# Tuning an antibody Fv against HI_0341

The target is the uncharacterized protein HI_0341 from Haemophilus influenzae.

Target sequence: MSKSYNQRQRKKLHLAEFQELGFLVNFQFAEGTAIETVDETVDRFINEVIQPNGLAYEGSGYLHWEGLVCLEKIGKCDESHRETVKKWLETNGLQQIEVSELFDIWWEYPTKVE

Starting Fv, numbered sequentially along each chain: VH: QITLKESGPTLVKPTQTLTLTCTFSGFSRSLDKIRASWIRQPPGKALEWLASILFPNRKFNNPSLKSRLTVTKDTSKNQVVLTMTNMDPVDTATYYCARPDSKKRLRNAFDIWGQGTLVTVSS VL: DIQMTQSPSSLSTSVGDRVTITCRASQDIEILLAWYQQKPGKAPKLLIYAASRLESGVASRFSGSGSGTDFTFTISSLQPEDVATYFCQQNFSSLSTFGQGTKLEIK

Structure prediction before any mutation:
Amino acid sequence: MSKSYNQRQRKKLHLAEFQELGFLVNFQFAEGTAIETVDETVDRFINEVIQPNGLAYEGSGYLHWEGLVCLEKIGKCDESHRETVKKWLETNGLQQIEVSELFDIWWEYPTKVE
Amino acid sequence: QITLKESGPTLVKPTQTLTLTCTFSGFSRSLDKIRASWIRQPPGKALEWLASILFPNRKFNNPSLKSRLTVTKDTSKNQVVLTMTNMDPVDTATYYCARPDSKKRLRNAFDIWGQGTLVTVSS
Amino acid sequence: DIQMTQSPSSLSTSVGDRVTITCRASQDIEILLAWYQQKPGKAPKLLIYAASRLESGVASRFSGSGSGTDFTFTISSLQPEDVATYFCQQNFSSLSTFGQGTKLEIK
């Protein structure tokens, strides 16, 4: 597409140097897991891998979790982020772990009708 | 405290397009993560979820209405806009914007609601 | 989509009585169910989330229980200010759906 946008427009539209790449992370807890254990594990996920790597996690669930991992600041996740997050989940006993390919979180986010 | 307020016309004619704006105000820490849902309630009837826009730009429309609905956000103005085409008298309702709470890390319970705006659709 | 069936549709009882309202989901929604109170002319107010957790600032006489498909909302001792319509909401799916409501009145 044409590069007709100025810097202010590119920032507002999250284009070019303001593009953000992230990935989806889905996982499950074992059936019967108490909500307190779910909360504690997700807090550890945030404190031990998400925050230390400059990431942010936008996720929700109870036994079945779905969410987005992106950078806390404007920027692009990379493959090492995907690998690090996946490994933590595996090491901490989460099930049915799915980590997507990188995508543009503003313009290429999958649309779901549920 | 964060508050939501709906604004827009209170009377529209059949076939017209309704545009409603939800404005977020109050303690502002990071409004780049604005998330909102539109929910309507016909007089004396049940609530009906219409559409949601979540962070960053995830959009969901009620399938029964999805070709009529467009939801967008403008983070610089702390606003979410609902557009609903081809209005009909059966669409007469109070329209609410509400915030899906993400702090509890549970899906889409609405912890903050606007006051609502009654939209009447009549000839 | 996930249908929510609420029972009863209306209820008339006395101050101090225990009130029970039920909500049934058409499929397993785990614990992802909320309860709201709506007074005439007002927006809904969140009371219970995650089936049983009380929202901040909500009176302890309100409670919720259940998982899967069957959920119960209870007011342990009805107060005059509790006259309202109560409804459940499943938030398991992004296609959120609401129960039809229970109108609560005092005799």

All structures and binding outcomes here are computed predictions, not laboratory measurements.

## Mutant 1

Heavy R105Y comes with light I31Y and S94R. In the starting design, our first reference, heavy Arg105 forms a salt bridge with target Asp43 and lies against Val42 and Trp65, while light Ile31 touches target Ile35 and Tyr62.

The mutant is expected to fall short of the reference. Heavy Tyr105 hydrogen-bonds to target Asp39, but the salt bridge disappears and the Fv shifts position. A neutral ring may suit this acidic patch less well.

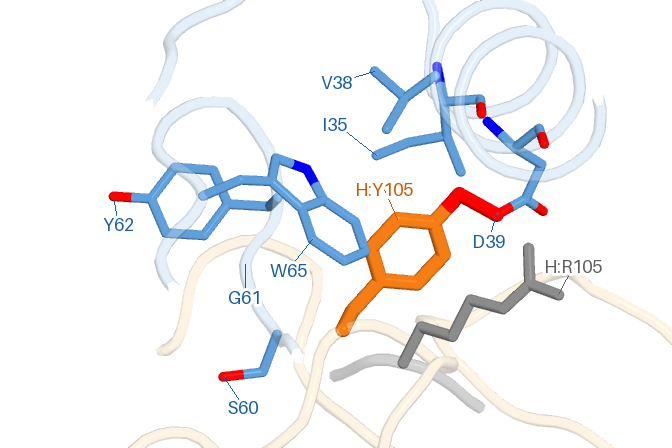
Heavy R105Y near target Ile35, Asp39 and Trp65, with the old side chain gray, the new one orange and target residues blue. Here and below, any dashes link polar atoms that lie close in one sampled model; the text goes by what most predictions agree on, which may be fewer bonds.

## Mutant 2

Heavy N57F and L106S join light S93N. Heavy Asn57 rests on target Trp106, and heavy Leu106 grazes target Ser60 and Gly61.

Of the two designs, the reference is the better predicted binder. Heavy Phe57 still meets the tryptophan, but heavy Phe55 loses it, so the added ring may merely compete with its neighbor. The other new residues make no lasting contact.

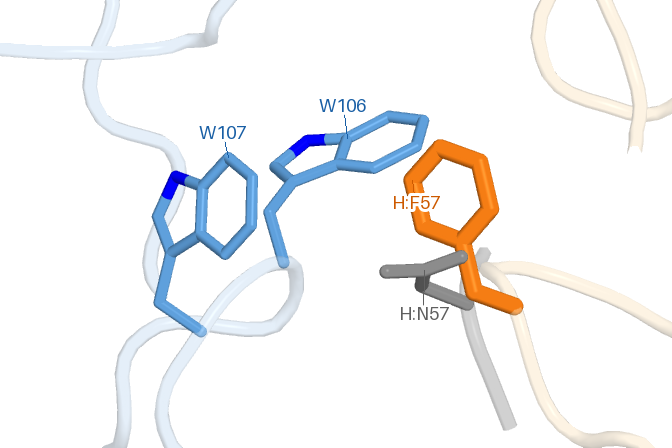
Heavy N57F beside target Trp106 and Trp107.

## Mutant 3

Heavy N57F returns with heavy R58M and light L95A. Heavy Arg58 lies against target Tyr109 and hydrogen-bonds to it.

Together, these mutations lower predicted affinity. Heavy Phe57 and Met58 both reach target Tyr109, but methionine's side chain cannot donate a hydrogen bond. Heavy Lys33 also loses its salt bridge to target Glu58, and either polar loss could contribute.

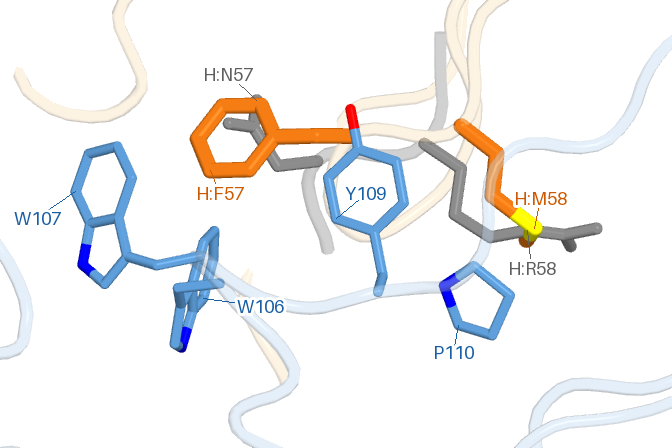
Heavy N57F and R58M near target Trp106 and Tyr109.

## Mutant 4

Heavy R58Y accompanies light E30Y and L95R. Light Glu30 sits against target Tyr62 and hydrogen-bonds to target His64.

The modelled outcome is a loss. Light Tyr30 trades the histidine bond for one to target Glu31, and heavy Tyr58 touches target Tyr109 without hydrogen-bonding to it. The rings may not repay the polar contacts they replace.

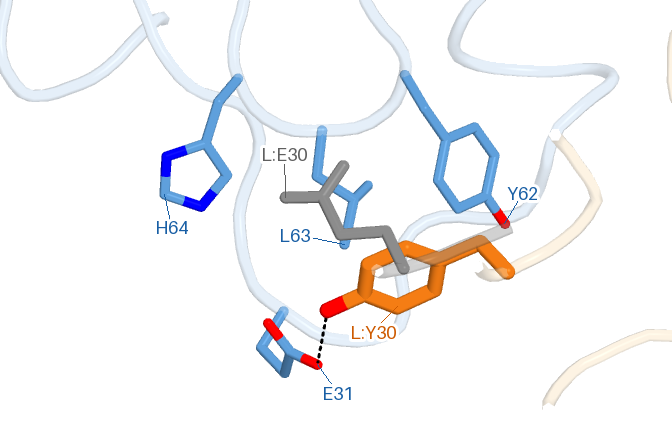
Light E30Y among target Glu31, Tyr62, Leu63 and His64.

## Mutant 5

The mutations are heavy S30R, N57D and L106Y. Heavy Ser30 has no stable partner, heavy Asn57 touches target Trp106, and heavy Leu106 only skims the surface.

This mutant is predicted to bind more tightly and becomes the reference. Heavy Arg30 pairs with target Glu20 and hydrogen-bonds to the Glu72 backbone. Heavy Tyr106 settles against target Ile35 and Tyr62 and hydrogen-bonds to Asp39, while heavy Asp57 keeps the tryptophan contact. Putting two nearly idle positions to work probably helps, though their contributions cannot be separated.

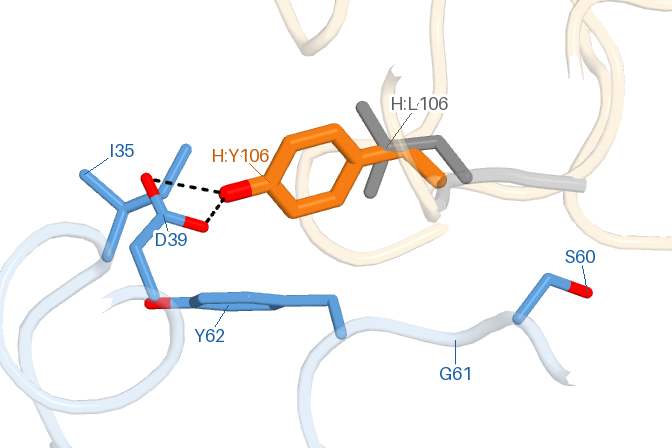
Heavy L106Y near target Ile35, Asp39 and Tyr62.

## Mutant 6

Heavy D57V and R105V replace the aspartate on target Trp106 and the arginine paired with target Asp43.

In the prediction, this pair is probably unfavorable. Both valines find hydrophobic partners, but the salt bridge is gone, and heavy Tyr106 loses its hydrogen bond to target Asp39. Heavy Val105 takes over the tyrosine's contact with target Ile35, suggesting that the neighbors compete for space.

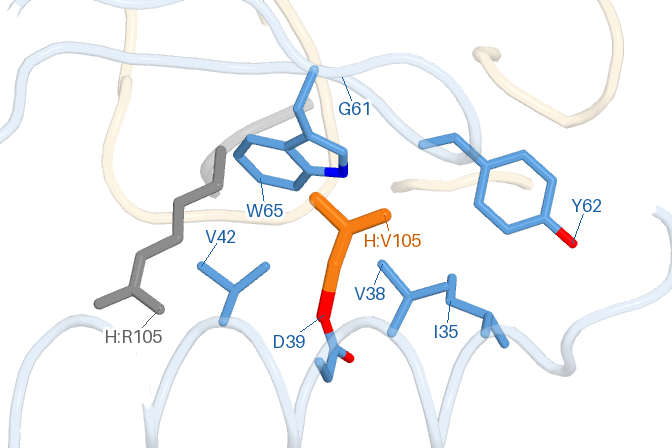
Heavy R105V near target Ile35, Val38, Asp39 and Tyr62.

## Mutant 7

Heavy L31F and K33R change two residues with no persistent target contact in the current reference.

The mutant is expected to surpass the reference slightly, and both mutations are kept. Heavy Arg33 forms a salt bridge with target Glu72 and hydrogen-bonds to the backbone of Leu71 and Glu72, while heavy Phe31 finds no stable partner. Arginine's broad, charged tip may account for the small gain.

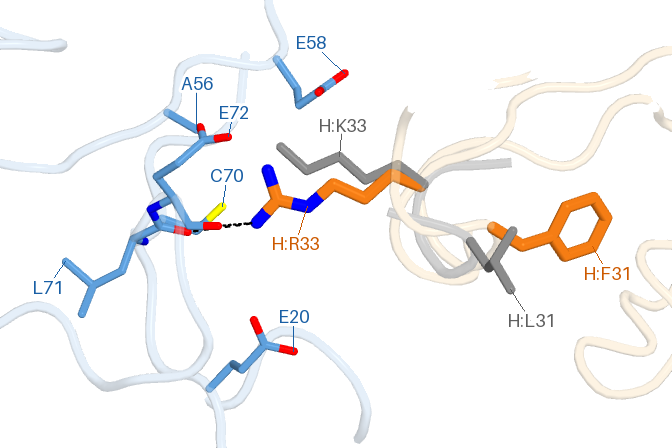
Heavy K33R and L31F near target Ala56, Glu58, Leu71 and Glu72.

## Mutant 8

Next come heavy I34A, F60Y and R107G. Of the old residues, only Arg107 makes even light contact, brushing target Ser60, Gly61, His64 and Glu66.

The better predicted binder, by a slight margin, is the mutant, which becomes the reference. The new residues hardly touch the target, but heavy Arg105 gains a salt bridge to target Asp39 and heavy Tyr106 reaches target Val38. Removing a bulky neighbor may let them settle.

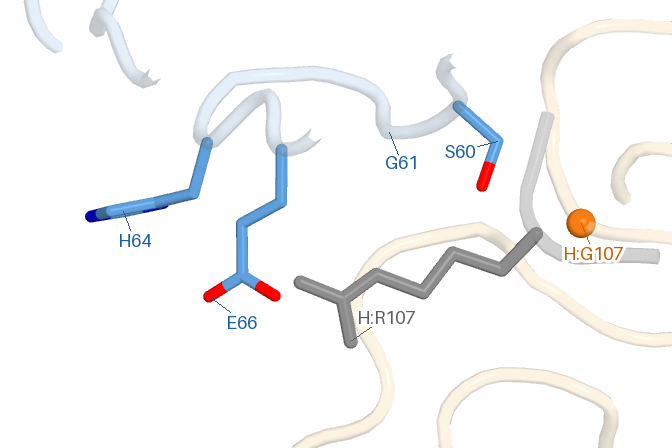
Heavy R107G beside target Ser60, Gly61, His64 and Glu66.

## Mutant 9

Heavy P56V and G107S come with light L32N. Heavy Pro56 nestles against target Ile105, Trp106 and Tyr109, while the other two make only glancing contact.

The combination reduces computed affinity. Heavy Val56 misses target Tyr109, and heavy Phe55 loses target Ile105 and Trp106. Proline's rigid ring may hold this loop in a shape that fits the hydrophobic patch.

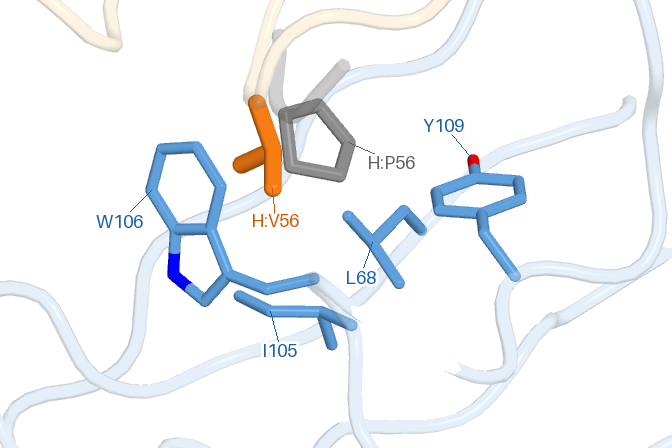
Heavy P56V near target Leu68, Ile105, Trp106 and Tyr109.

## Mutant 10

This mutant combines heavy R33K, D57Y and R105H. Heavy Arg33 hydrogen-bonds to the target backbone, Asp57 touches target Trp106, and heavy Arg105 bridges target Asp39 and Asp43.

The predicted result is a large loss. Heavy Lys33 and Tyr57 stay engaged, but heavy His105 scarcely reaches the target. Histidine is shorter than arginine and mostly uncharged, making the lost salt bridges and packing the likeliest cause.

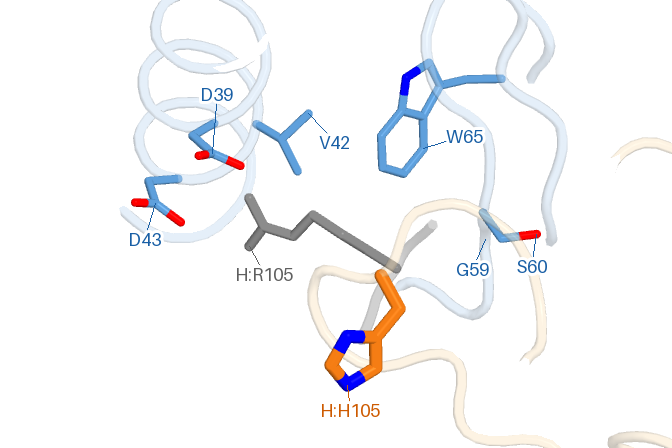
Heavy R105H near target Asp39, Val42, Asp43 and Trp65.

## Mutant 11

Heavy A36V and A109T join light S94K. None of the old residues has a lasting target contact.

Binding is modelled as tighter, and all three mutations carry forward. Their own contacts do not explain why, since only light Lys94 even grazes the target, at Glu114. The effect may be indirect: heavy Arg30 gains hydrogen bonds to the backbone of target Leu71 and Glu72, and heavy Phe31 gains contact with target Ala56.

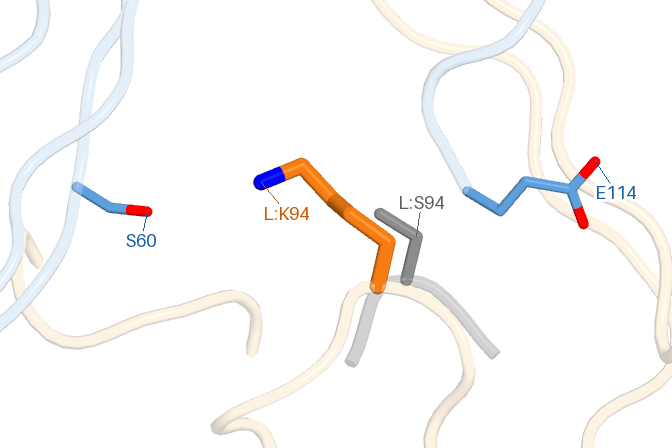
Light S94K with target Ser60 and Glu114.

## Mutant 12

Heavy F31L, D57N and Y106L restore three starting residues. Heavy Phe31 now lies against target Ala56, Glu58, Cys70 and Glu72, while heavy Tyr106 spans target Ile35, Val38, Asp39, Gly61 and Tyr62.

The reversal appears unfavorable to predicted binding. Heavy Leu31 loses both glutamates, and heavy Leu106 sits loosely, with no hydrogen bond to target Asp39. Heavy Asn57 keeps its tryptophan contact. The aromatic rings probably cover these surfaces better than leucine does.

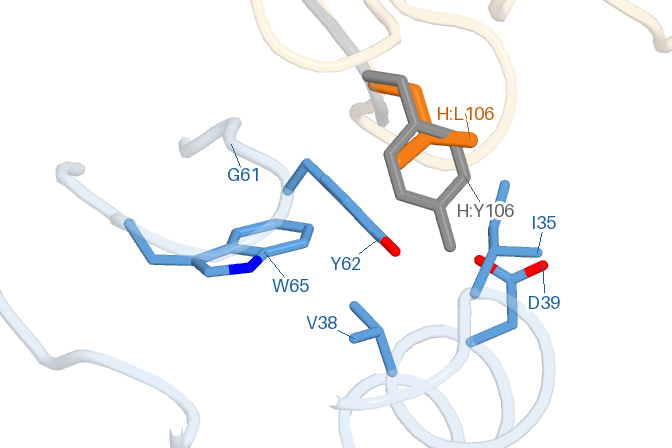
Heavy Y106L near target Ile35, Val38, Asp39 and Tyr62.

## Mutant 13

Heavy F31Y adds a hydroxyl to the ring beside target Cys70, and heavy Y60H replaces a tyrosine now resting on target Glu114.

The mutant is expected to trail the reference. Heavy Tyr31 hydrogen-bonds to the backbone of target Leu71 and Glu72 but loses Glu58, and heavy His60 has no stable partner. The new bonds may not offset the lost packing.

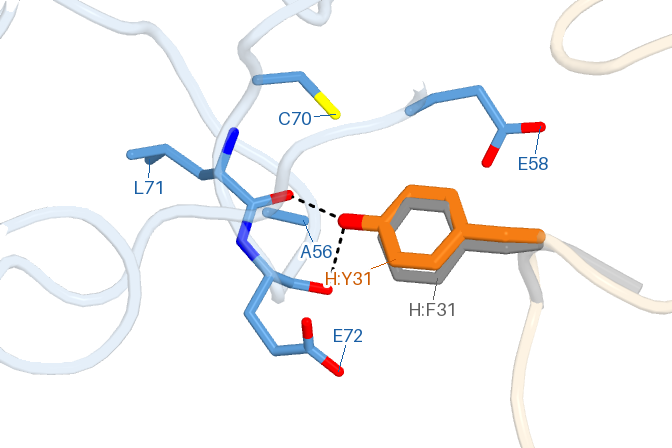
Heavy F31Y among target Ala56, Glu58, Cys70, Leu71 and Glu72.

## Mutant 14

Heavy P56L is paired with light A50L. The proline touches target Ile105, Trp106 and Tyr109, and the alanine just reaches target Ile35.

The reference is by far the better predicted binder. Heavy Leu56 keeps the proline's partners and light Leu50 rests on target Ile35, so local contacts do not explain the drop. Heavy Arg30 loses backbone bonds that heavy Arg33 picks up, hinting at a wider rearrangement.

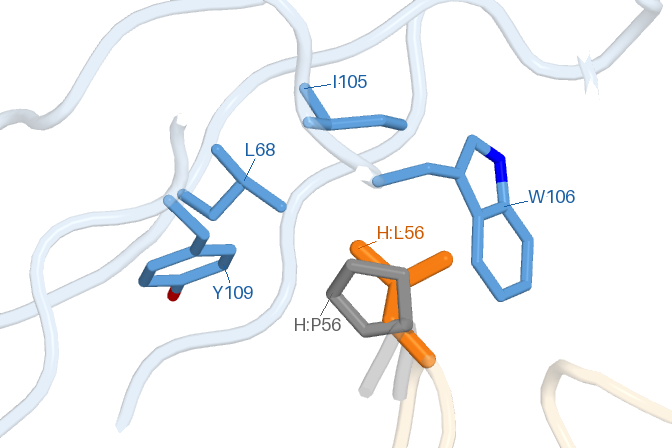
Heavy P56L near target Leu68, Ile105, Trp106 and Tyr109.

## What this target wants

The best design is mutant 11, predicted to bind far better than the start. It carries heavy S30R, L31F, K33R, I34A, A36V, N57D, F60Y, L106Y, R107G and A109T, plus light S94K.

Final sequence: VH: QITLKESGPTLVKPTQTLTLTCTFSGFSRRFDRARVSWIRQPPGKALEWLASILFPDRKYNNPSLKSRLTVTKDTSKNQVVLTMTNMDPVDTATYYCARPDSKKRYGNTFDIWGQGTLVTVSS VL: DIQMTQSPSSLSTSVGDRVTITCRASQDIEILLAWYQQKPGKAPKLLIYAASRLESGVASRFSGSGSGTDFTFTISSLQPEDVATYFCQQNFSKLSTFGQGTKLEIK

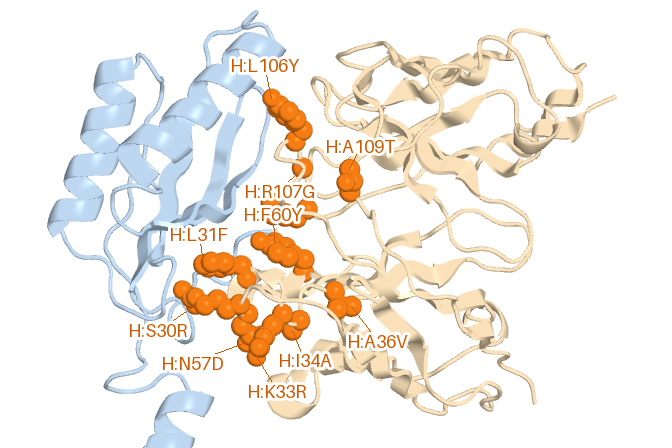
The final complex, with the target pale blue, the binder pale orange and side chains that differ from the start as orange spheres.

The predictions favor long, positive side chains facing the target's acidic residues: heavy Arg105 at target Asp39 and Asp43, and heavy Arg30 at target Glu20. The unchanged heavy Arg35 and light Arg53 likewise pair with target Glu58 and Asp39, respectively.

They also favor a tyrosine at heavy 106, which both packs and hydrogen-bonds, and a phenylalanine at heavy 31. Heavy Phe55 and Pro56 cover the hydrophobic patch around target Ile105 and Trp106, while light Glu30 offers target His64 a polar partner.

Designs fare worse in the predictions when they replace heavy Arg105 or Pro56, or put an aromatic ring at heavy 57. Because every mutant bundles several mutations, these preferences are inferences. On balance, they favor keeping the existing anchors and building new contacts from underused positions nearby.